A phenylalanine stands out on this site, lying on a helix one turn from an arginine and an asparagine, so that an oily ring sits beside a charge and a hydrogen-bonding group. The target is a hemophore-related protein from Mycobacteriaceae.

Target sequence: MFAGMTAMAAMAFGLAPVAASEPSGKLIETTCSYAQVDAALQAEAPQMADRLHNRPEAQSKVQELLALPVPERRQRVQGFLDRNPDVRAAVQRRKSTPEGQETVAKLNRVAETCHNY

Starting minibinder, 75 residues: PKKSKKLSKEEAREFKKMLKKVLKKEGNDIVADLVAFLYAAYIEDGDDDDDDEDEIIEAIDLLLQQFVILFADDD

Co-folded model of the target and the binder:
């Protein structure tokens, strides 16, 4: 039995792929499950995945955040930043460095690819 | 891990003090609890005098990277 013959007729609409759409490119807006995010994180940033795997209580909180509807997740994060402007400033400084931009790019790829897992 | 540009010792200490104030202030918030668990796992009570400043600096850098995950779109 060989795979040599698979006729998948899926082309429609000229060339527009449909939906997969815009997974937004930002992890705060993801609709992936934790398992999907974790798998994509292992592929894109394995050191970060290892750190998270060693921290079960942090894993639990990430799972809780990902389980929230996106608008509520945003409100929880924004509320934290509003109460802690020093943290907001530190994050913004980190995002302006080359290392922070590399991290954002990796995490955007996680958000863009996690549905494949 | 990749050799990243490290914070200066003074920057790391100032960031550690800032996080301690946040964690003391926040009691029942999902995001604050995540920060607390990451902080406790990497940075103990902040009275370590050992030669583990590199570990503290790395933990702070990873914590900031995880905050970038959570807050990447807040301009």
């Amino acid at each position: 039995m060989f795979a040599g013959m698979t006729a998948m007729a899926a082309m429609a609409f000229g060339l527009a792929p449909v939906a997969a759409s815009e997974p937004s490119g930002k992890l705060i807006e993801t609709t992936c499950s934790y398992a999907q995010v974790d798998a994509a994180l292992q592929a894109e940033a394995p050191q970060m995945a290892d750190r998270l795997h060693n921290r079960p209580e942090a894993q639990s909180k990430v799972q809780e955040l990902l389980a929230l509807p996106v608008p509520e997740r945003r409100q929880r994060v924004q509320g934290f930043l509003d109460r802690n402007p020093d943290v907001r400033a530190a994050v913004q400084r980190r995002k302006s460095t080359p290392e922070g931009q590399e991290t954002v790019a990796k995490l955007n790829r996680v958000a863009e690819t996690c549905h494949n897992y | 891990p990749k050799k990243s540009k490290k914070l200066s010792k003074e920057e790391a200490r100032e960031f550690k003090k800032m996080l301690k104030k946040v964690l003391k202030k926040e009691g029942n918030d999902i995001v604050a609890d995540l920060v607390a668990f990451l902080y406790a796992a990497y940075i103990e009570d902040g009275d370590d005098d050992d030669d583990d400043e590199d570990e503290i600096i790395e933990a702070i850098d990873l914590l900031l990277q995880q905050f970038v995950i959570l807050f990447a779109d807040d301009d």

That ring is the target's F80, and all three binder helices touch it. Every edit below changes the binder, starting from the best version so far, the working design. However plausible they look, the structures and binding effects are computed, not measured.

## Trial 1

Is the E14R, F37I, I69F variant a stronger or weaker binder than the start? Far stronger, by prediction, and it becomes the working design. On helix 3, F69 keeps the target's L107 and trades L27 for A45, M48 and T103. I37 retains the old contacts, and position 14 has no steady partner either way. Fuller hydrophobic packing by the ring may explain the gain, though no edit is isolated.

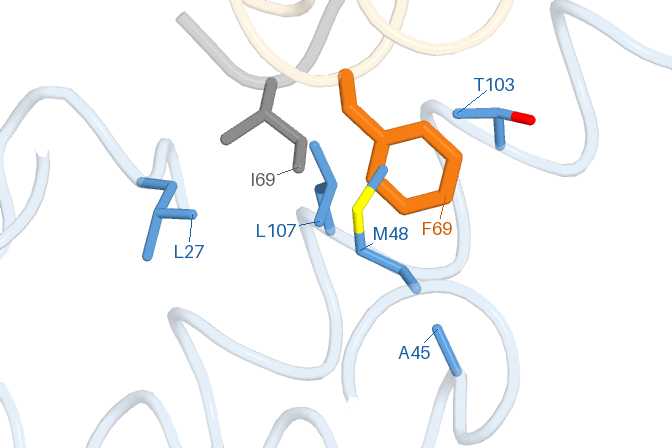
I69F (old side chain gray, new orange) with target L27, A45, M48, T103 and L107 in blue. Dashes in these pictures mark polar contacts in a single prediction; the description keeps to bonds found in a majority of the models.

## Trial 2

What do A32F, L38Y and F67V do to predicted affinity? They lower it sharply, leaving no reliable pose. A32 lay against the target's F80, L38 grazed A58, and F67 touched V91. Crowding along helix 2 and lost packing on helix 3 are both possible.

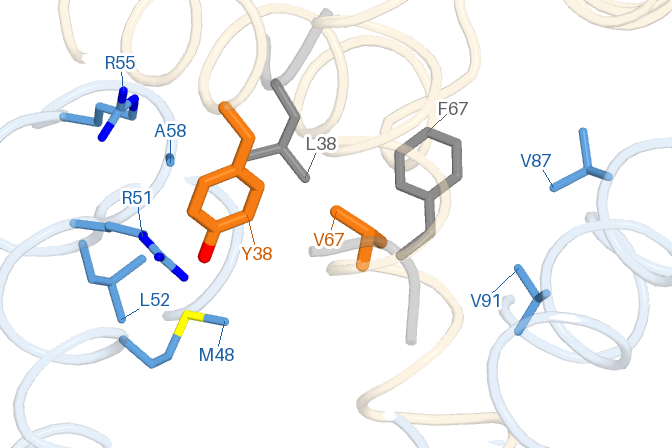
F67V and L38Y, laid onto the earlier pose, near target A58 and V91.

## Trial 3

Do E26Q, I30L and V68L improve on the working design? No, they are a large predicted step backward, and the pose shifts. The loop residue E26 touched the target's F80, formed a salt bridge with R83 and hydrogen-bonded to N84. Neutral Q26 does none of this. L30 also loses target R76, while L68 trades R94 for V104.

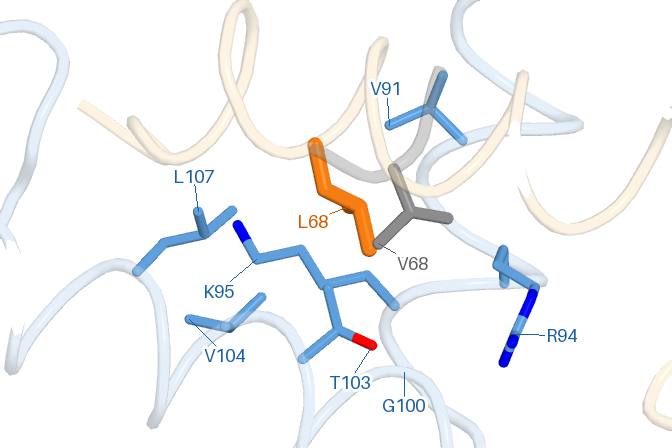
V68L among target R94, K95, T103 and V104.

## Trial 4

Is the P1V, E26S variant stronger or weaker? Much weaker in the model, with no dependable placement. P1 had no steady contact, so suspicion falls on serine, too short and uncharged to replace glutamate beside the target's R83.

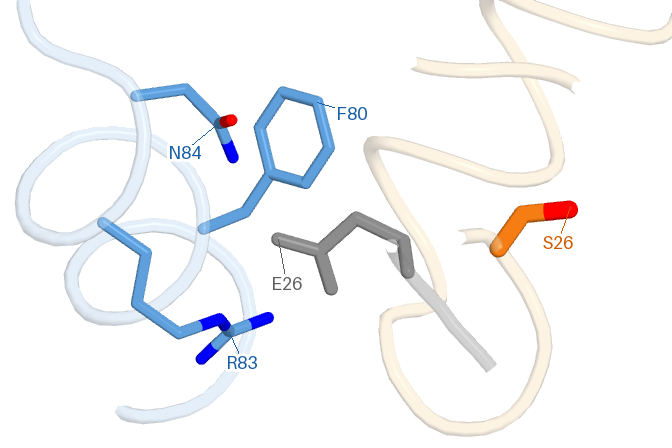
E26S, laid onto the earlier pose, beside target F80, R83 and N84.

## Trial 5

What happens to affinity with V22I, K25A and L64F? It is predicted to plunge, and the binder's position becomes uncertain. Alanine cannot supply K25's hydrogen bonds to target N84 and the R83 backbone. Extra bulk may also fit poorly where V22 met target F80 and N84, or where L64 met A90 and R94.

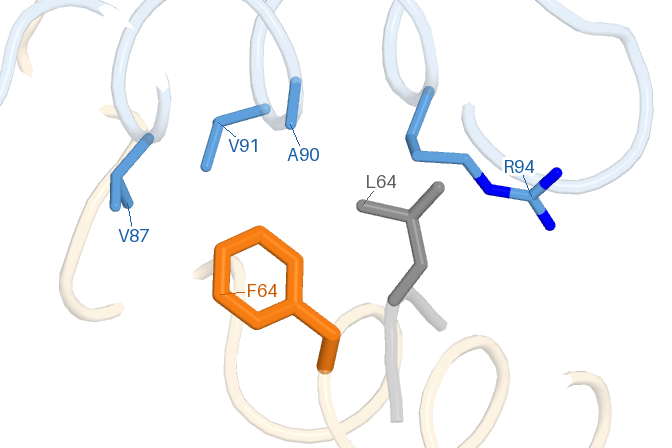
L64F near target V87, A90, V91 and R94.

## Trial 6

Is the L62D, F69L variant an improvement? No, it is predicted to be on par, and the working design stays. Position 62 only grazes the target's R51 either way. L69 keeps target M48 and L107 while losing A45 and T103, suggesting that a ring is not essential here.

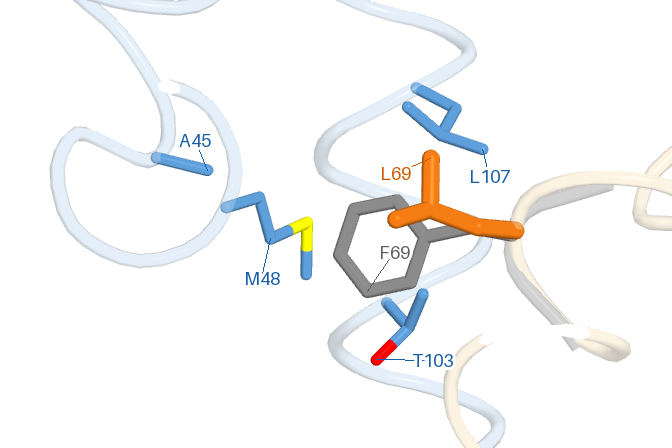
F69L with target A45, M48, T103 and L107.

## Trial 7

Do I30V and V35S make a stronger or weaker binder? Far weaker, as computed. Both shrink helix 2 side chains: V30 loses the target's R76, and polar S35 gives up F80. Less hydrophobic cover is a likely cost.

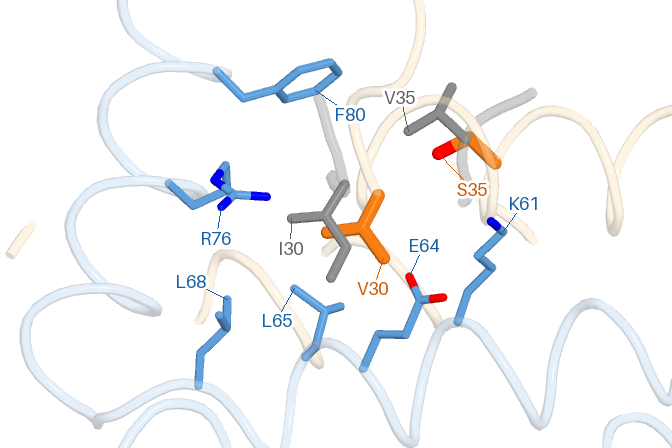
I30V and V35S with target L65, R76 and F80.

## Trial 8

What do E26D and L70A do to affinity? They cut it steeply in the prediction, and no convincing pose emerges. Aspartate keeps the charge but has less reach toward the target's R83 and N84. L70 only brushed target L65, though it may support the binder's own fold.

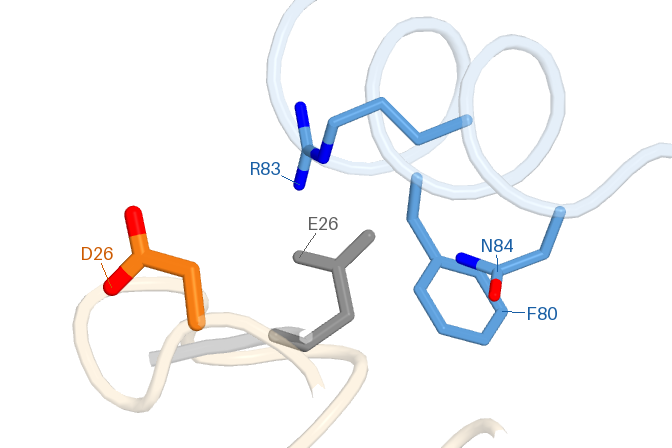
E26D beside target F80, R83 and N84.

## Trial 9

Is the P1Q, L38F variant an improvement? Yes, a predicted improvement, and both edits carry forward. On helix 2, F38 rests against the target's A58, which leucine scarcely reached, while position 1 still lacks a steady partner. The ring probably fills spare room, although binder I30 loses target R76.

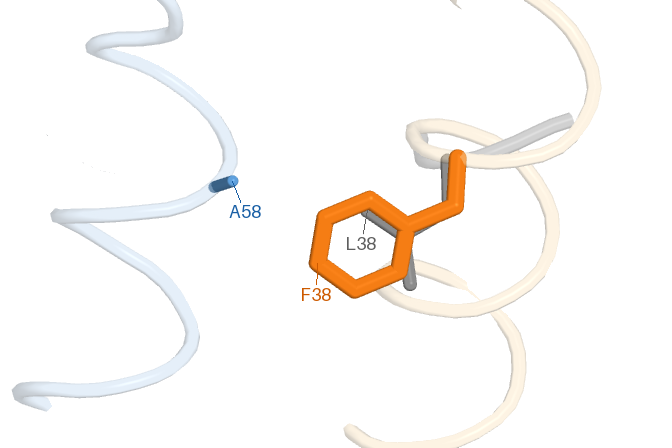
L38F beside target A58.

## Trial 10

Is the I37F, Q66A, V68L variant stronger or weaker? Much weaker, by prediction. F37 adds the target's K61, and L68 trades R94 for V91, G100 and V104. But A66 nearly loses target M48, and binder D73 loses its hydrogen bonds to the backbone of target L27 and I28. The added packing apparently cannot repay those losses.

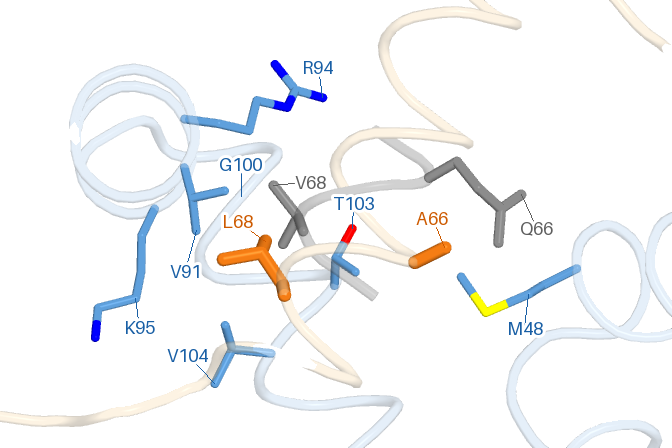
V68L and Q66A with target M48, V91, R94, G100 and V104.

## Trial 11

What do F67L and V68I do to modelled affinity? They raise it, and both join the working design. L67 eases away from the target's V91, while I68 keeps K95 and T103 and trades R94 for G100. Elsewhere, binder L64 reaches V91, F38 moves from A58 to L52, and Y42 hydrogen-bonds to R51. The pair may let helix 3 seat better.

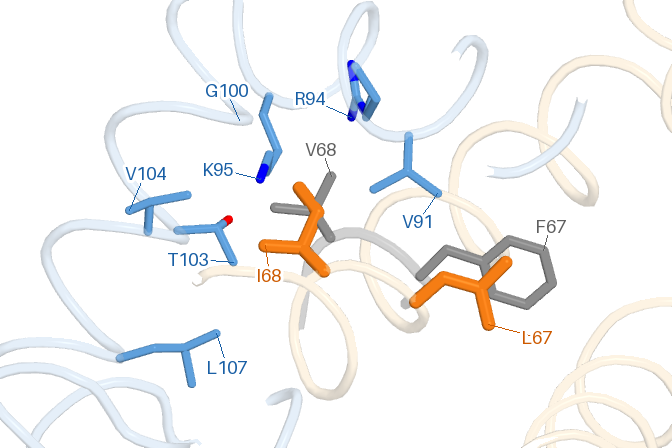
V68I and F67L with target V91, R94, K95, G100 and T103.

## Trial 12

Do E26D and D75N improve binding? No, they bring a large predicted setback. D26 loses the target's F80, R83 and N84, whereas position 75 skims Q92 before and after. Charge without sufficient reach seems inadequate at 26.

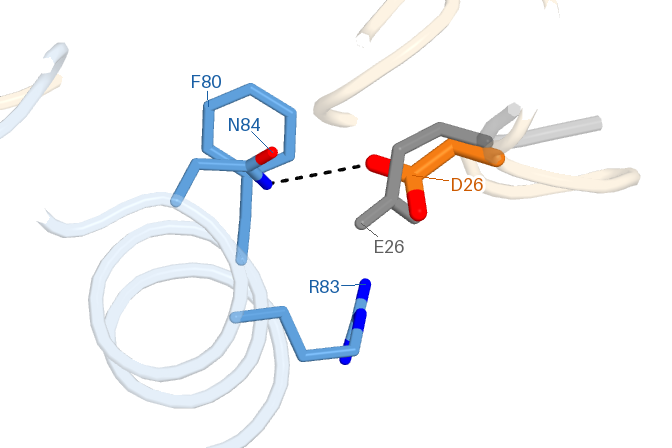
E26D with target F80, R83 and N84.

## Trial 13

Is the D45K, F71L variant stronger or weaker? Far weaker in the model. Loop position 45 has no steady contact either way. On helix 3, F71 lay against the target's V77, F80, L81 and V91. Leucine loses F80 and a backbone hydrogen bond to K95, and probably underfills this hydrophobic patch.

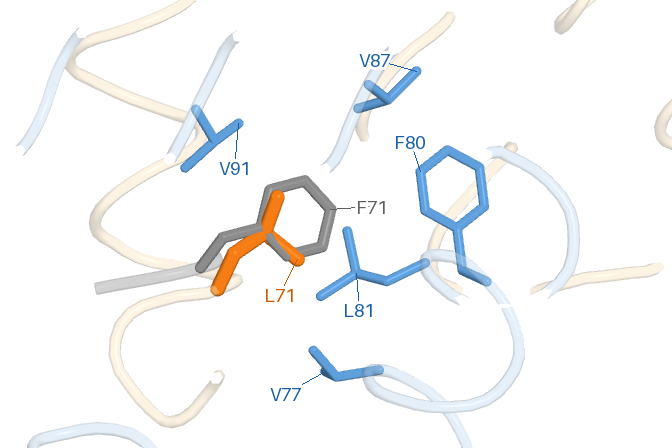
F71L among target V77, F80, L81 and V91.

## Trial 14

What does F71L do to affinity when paired with D75N? The predicted drop is again large. L71 keeps only the target's V77 and L81, while N75 merely shifts a glancing contact from Q92 to K26. The missing ring is the common thread.

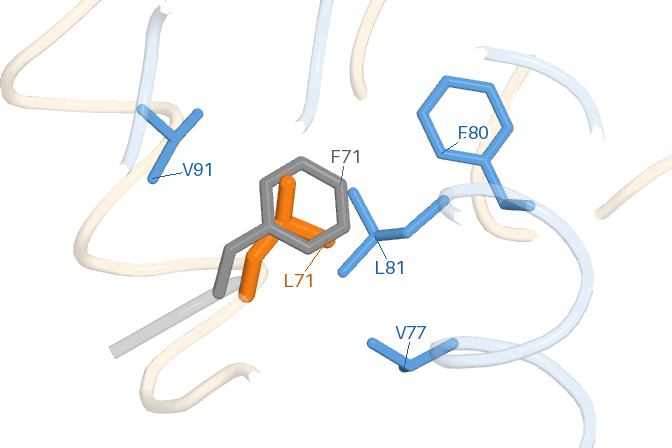
F71L with target V77, F80, L81 and V91.

## Trial 15

Is the M18A, F71L variant an improvement? No, it is computed to be far worse. On helix 1, A18 keeps the target's D86 but loses V87, and L71 retains only V77. Both edits remove hydrophobic packing, so both may contribute.

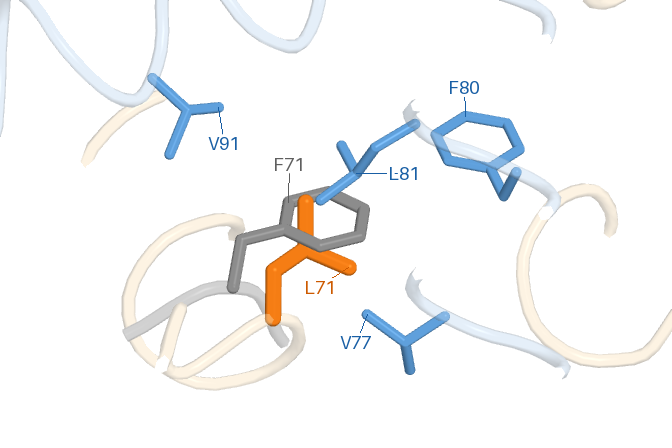
F71L near target V77, F80, L81 and V91.

## Trial 16

Do E26D, F71L and D75N together strengthen or weaken binding? They are predicted to weaken it greatly. D26 has no steady partner, L71 loses the target's V91 and the K95 hydrogen bond, and N75 only grazes the surface. L71 does keep target F80 here, so that contact alone seems insufficient.

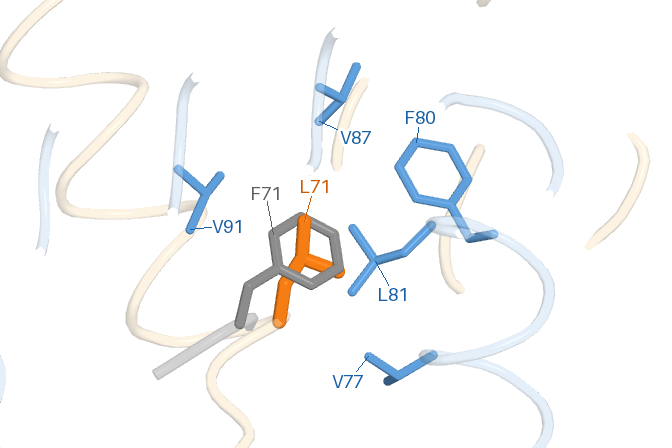
F71L with target V77, F80, L81, V87 and V91.

## Trial 17

What do K3F and D73M do to expected affinity? They lower it sharply. Position 3 makes no steady contact either way. In the binder's tail, D73 hydrogen-bonded to the backbone of target L27 and I28. Methionine touches I28 and V77 but loses those bonds, suggesting that this spot needs a good hydrogen-bond acceptor.

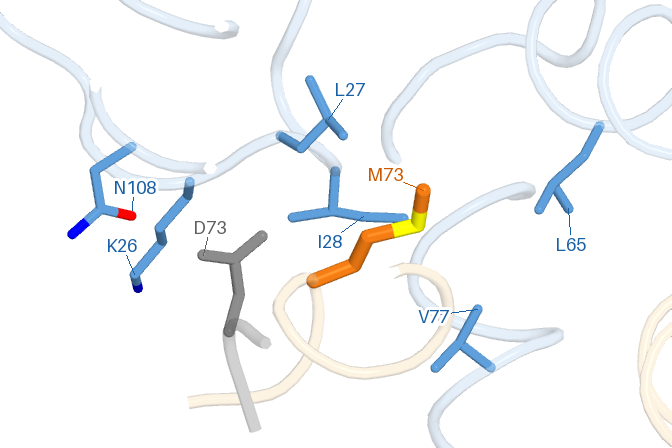
D73M with target K26, L27, I28 and V77.

## Trial 18

Are V22I and I30L an improvement? No, a predicted step backward, though a milder one. I22 keeps the target's F80 and N84, and L30 adds K61 to E64 and L65. The contacts do not explain the decline.

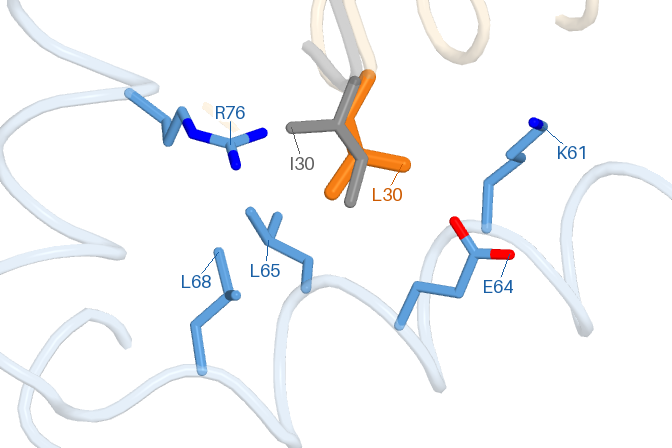
I30L beside target K61, E64 and L65.

## Trial 19

Is the E26D, A32G, L62F variant stronger or weaker? Far weaker, as modelled. D26 loses the target's R83 and N84, and both it and G32 hardly reach F80. Glycine may also loosen helix 2. F62 gains target M48 and R51, apparently too little to compensate.

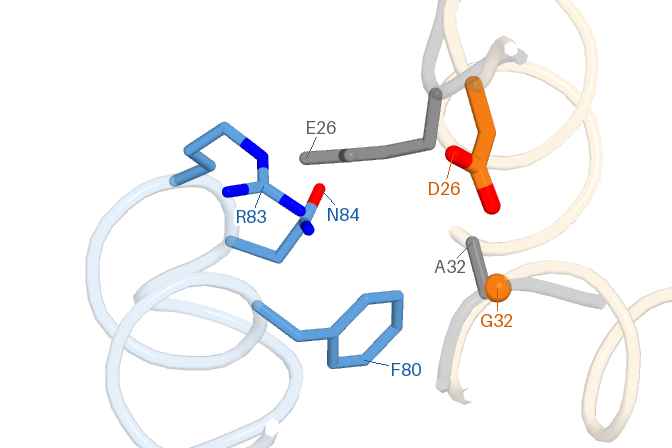
E26D and A32G with target F80, R83 and N84.

## What the target asks for

The best design comes from trial 11 and is predicted to bind far better than the start, with a confidently modelled interface. It carries P1Q, E14R, F37I, L38F, F67L, V68I and I69F.

Final sequence: QKKSKKLSKEEARRFKKMLKKVLKKEGNDIVADLVAIFYAAYIEDGDDDDDDEDEIIEAIDLLLQQLIFLFADDD

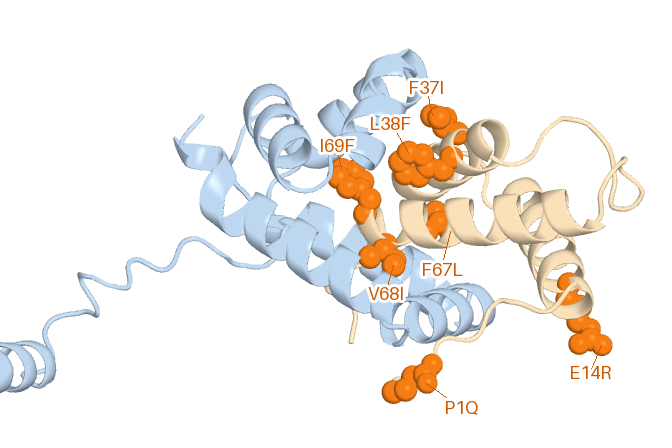
The whole final complex, target pale blue and binder pale orange, with side chains changed from the start as orange spheres.

What, then, do the predictions favor? Around the target's F80, they favor hydrophobic cover from binder V22, V31, A32, V35 and a full aromatic ring at 71. Beside it, they favor glutamate at 26, with the charge and length to engage target R83 and N84. In the tail, they favor aspartate at 73, bonded to the backbone of target L27 and I28.

Toward the target's M48 and L52, the preferred design has phenylalanines at 38 and 69, though leucine appears tolerable at 69. Along helix 3 it pairs L67 with I68, the latter lying against target K95, G100 and T103.

Because the edits come in groups, each preference is an inference. Still, the predictions argue against shortening or neutralizing E26, placing leucine at 30, 68 or 71, thinning the cover on target F80, or exchanging D73's hydrogen bonds for hydrophobic bulk.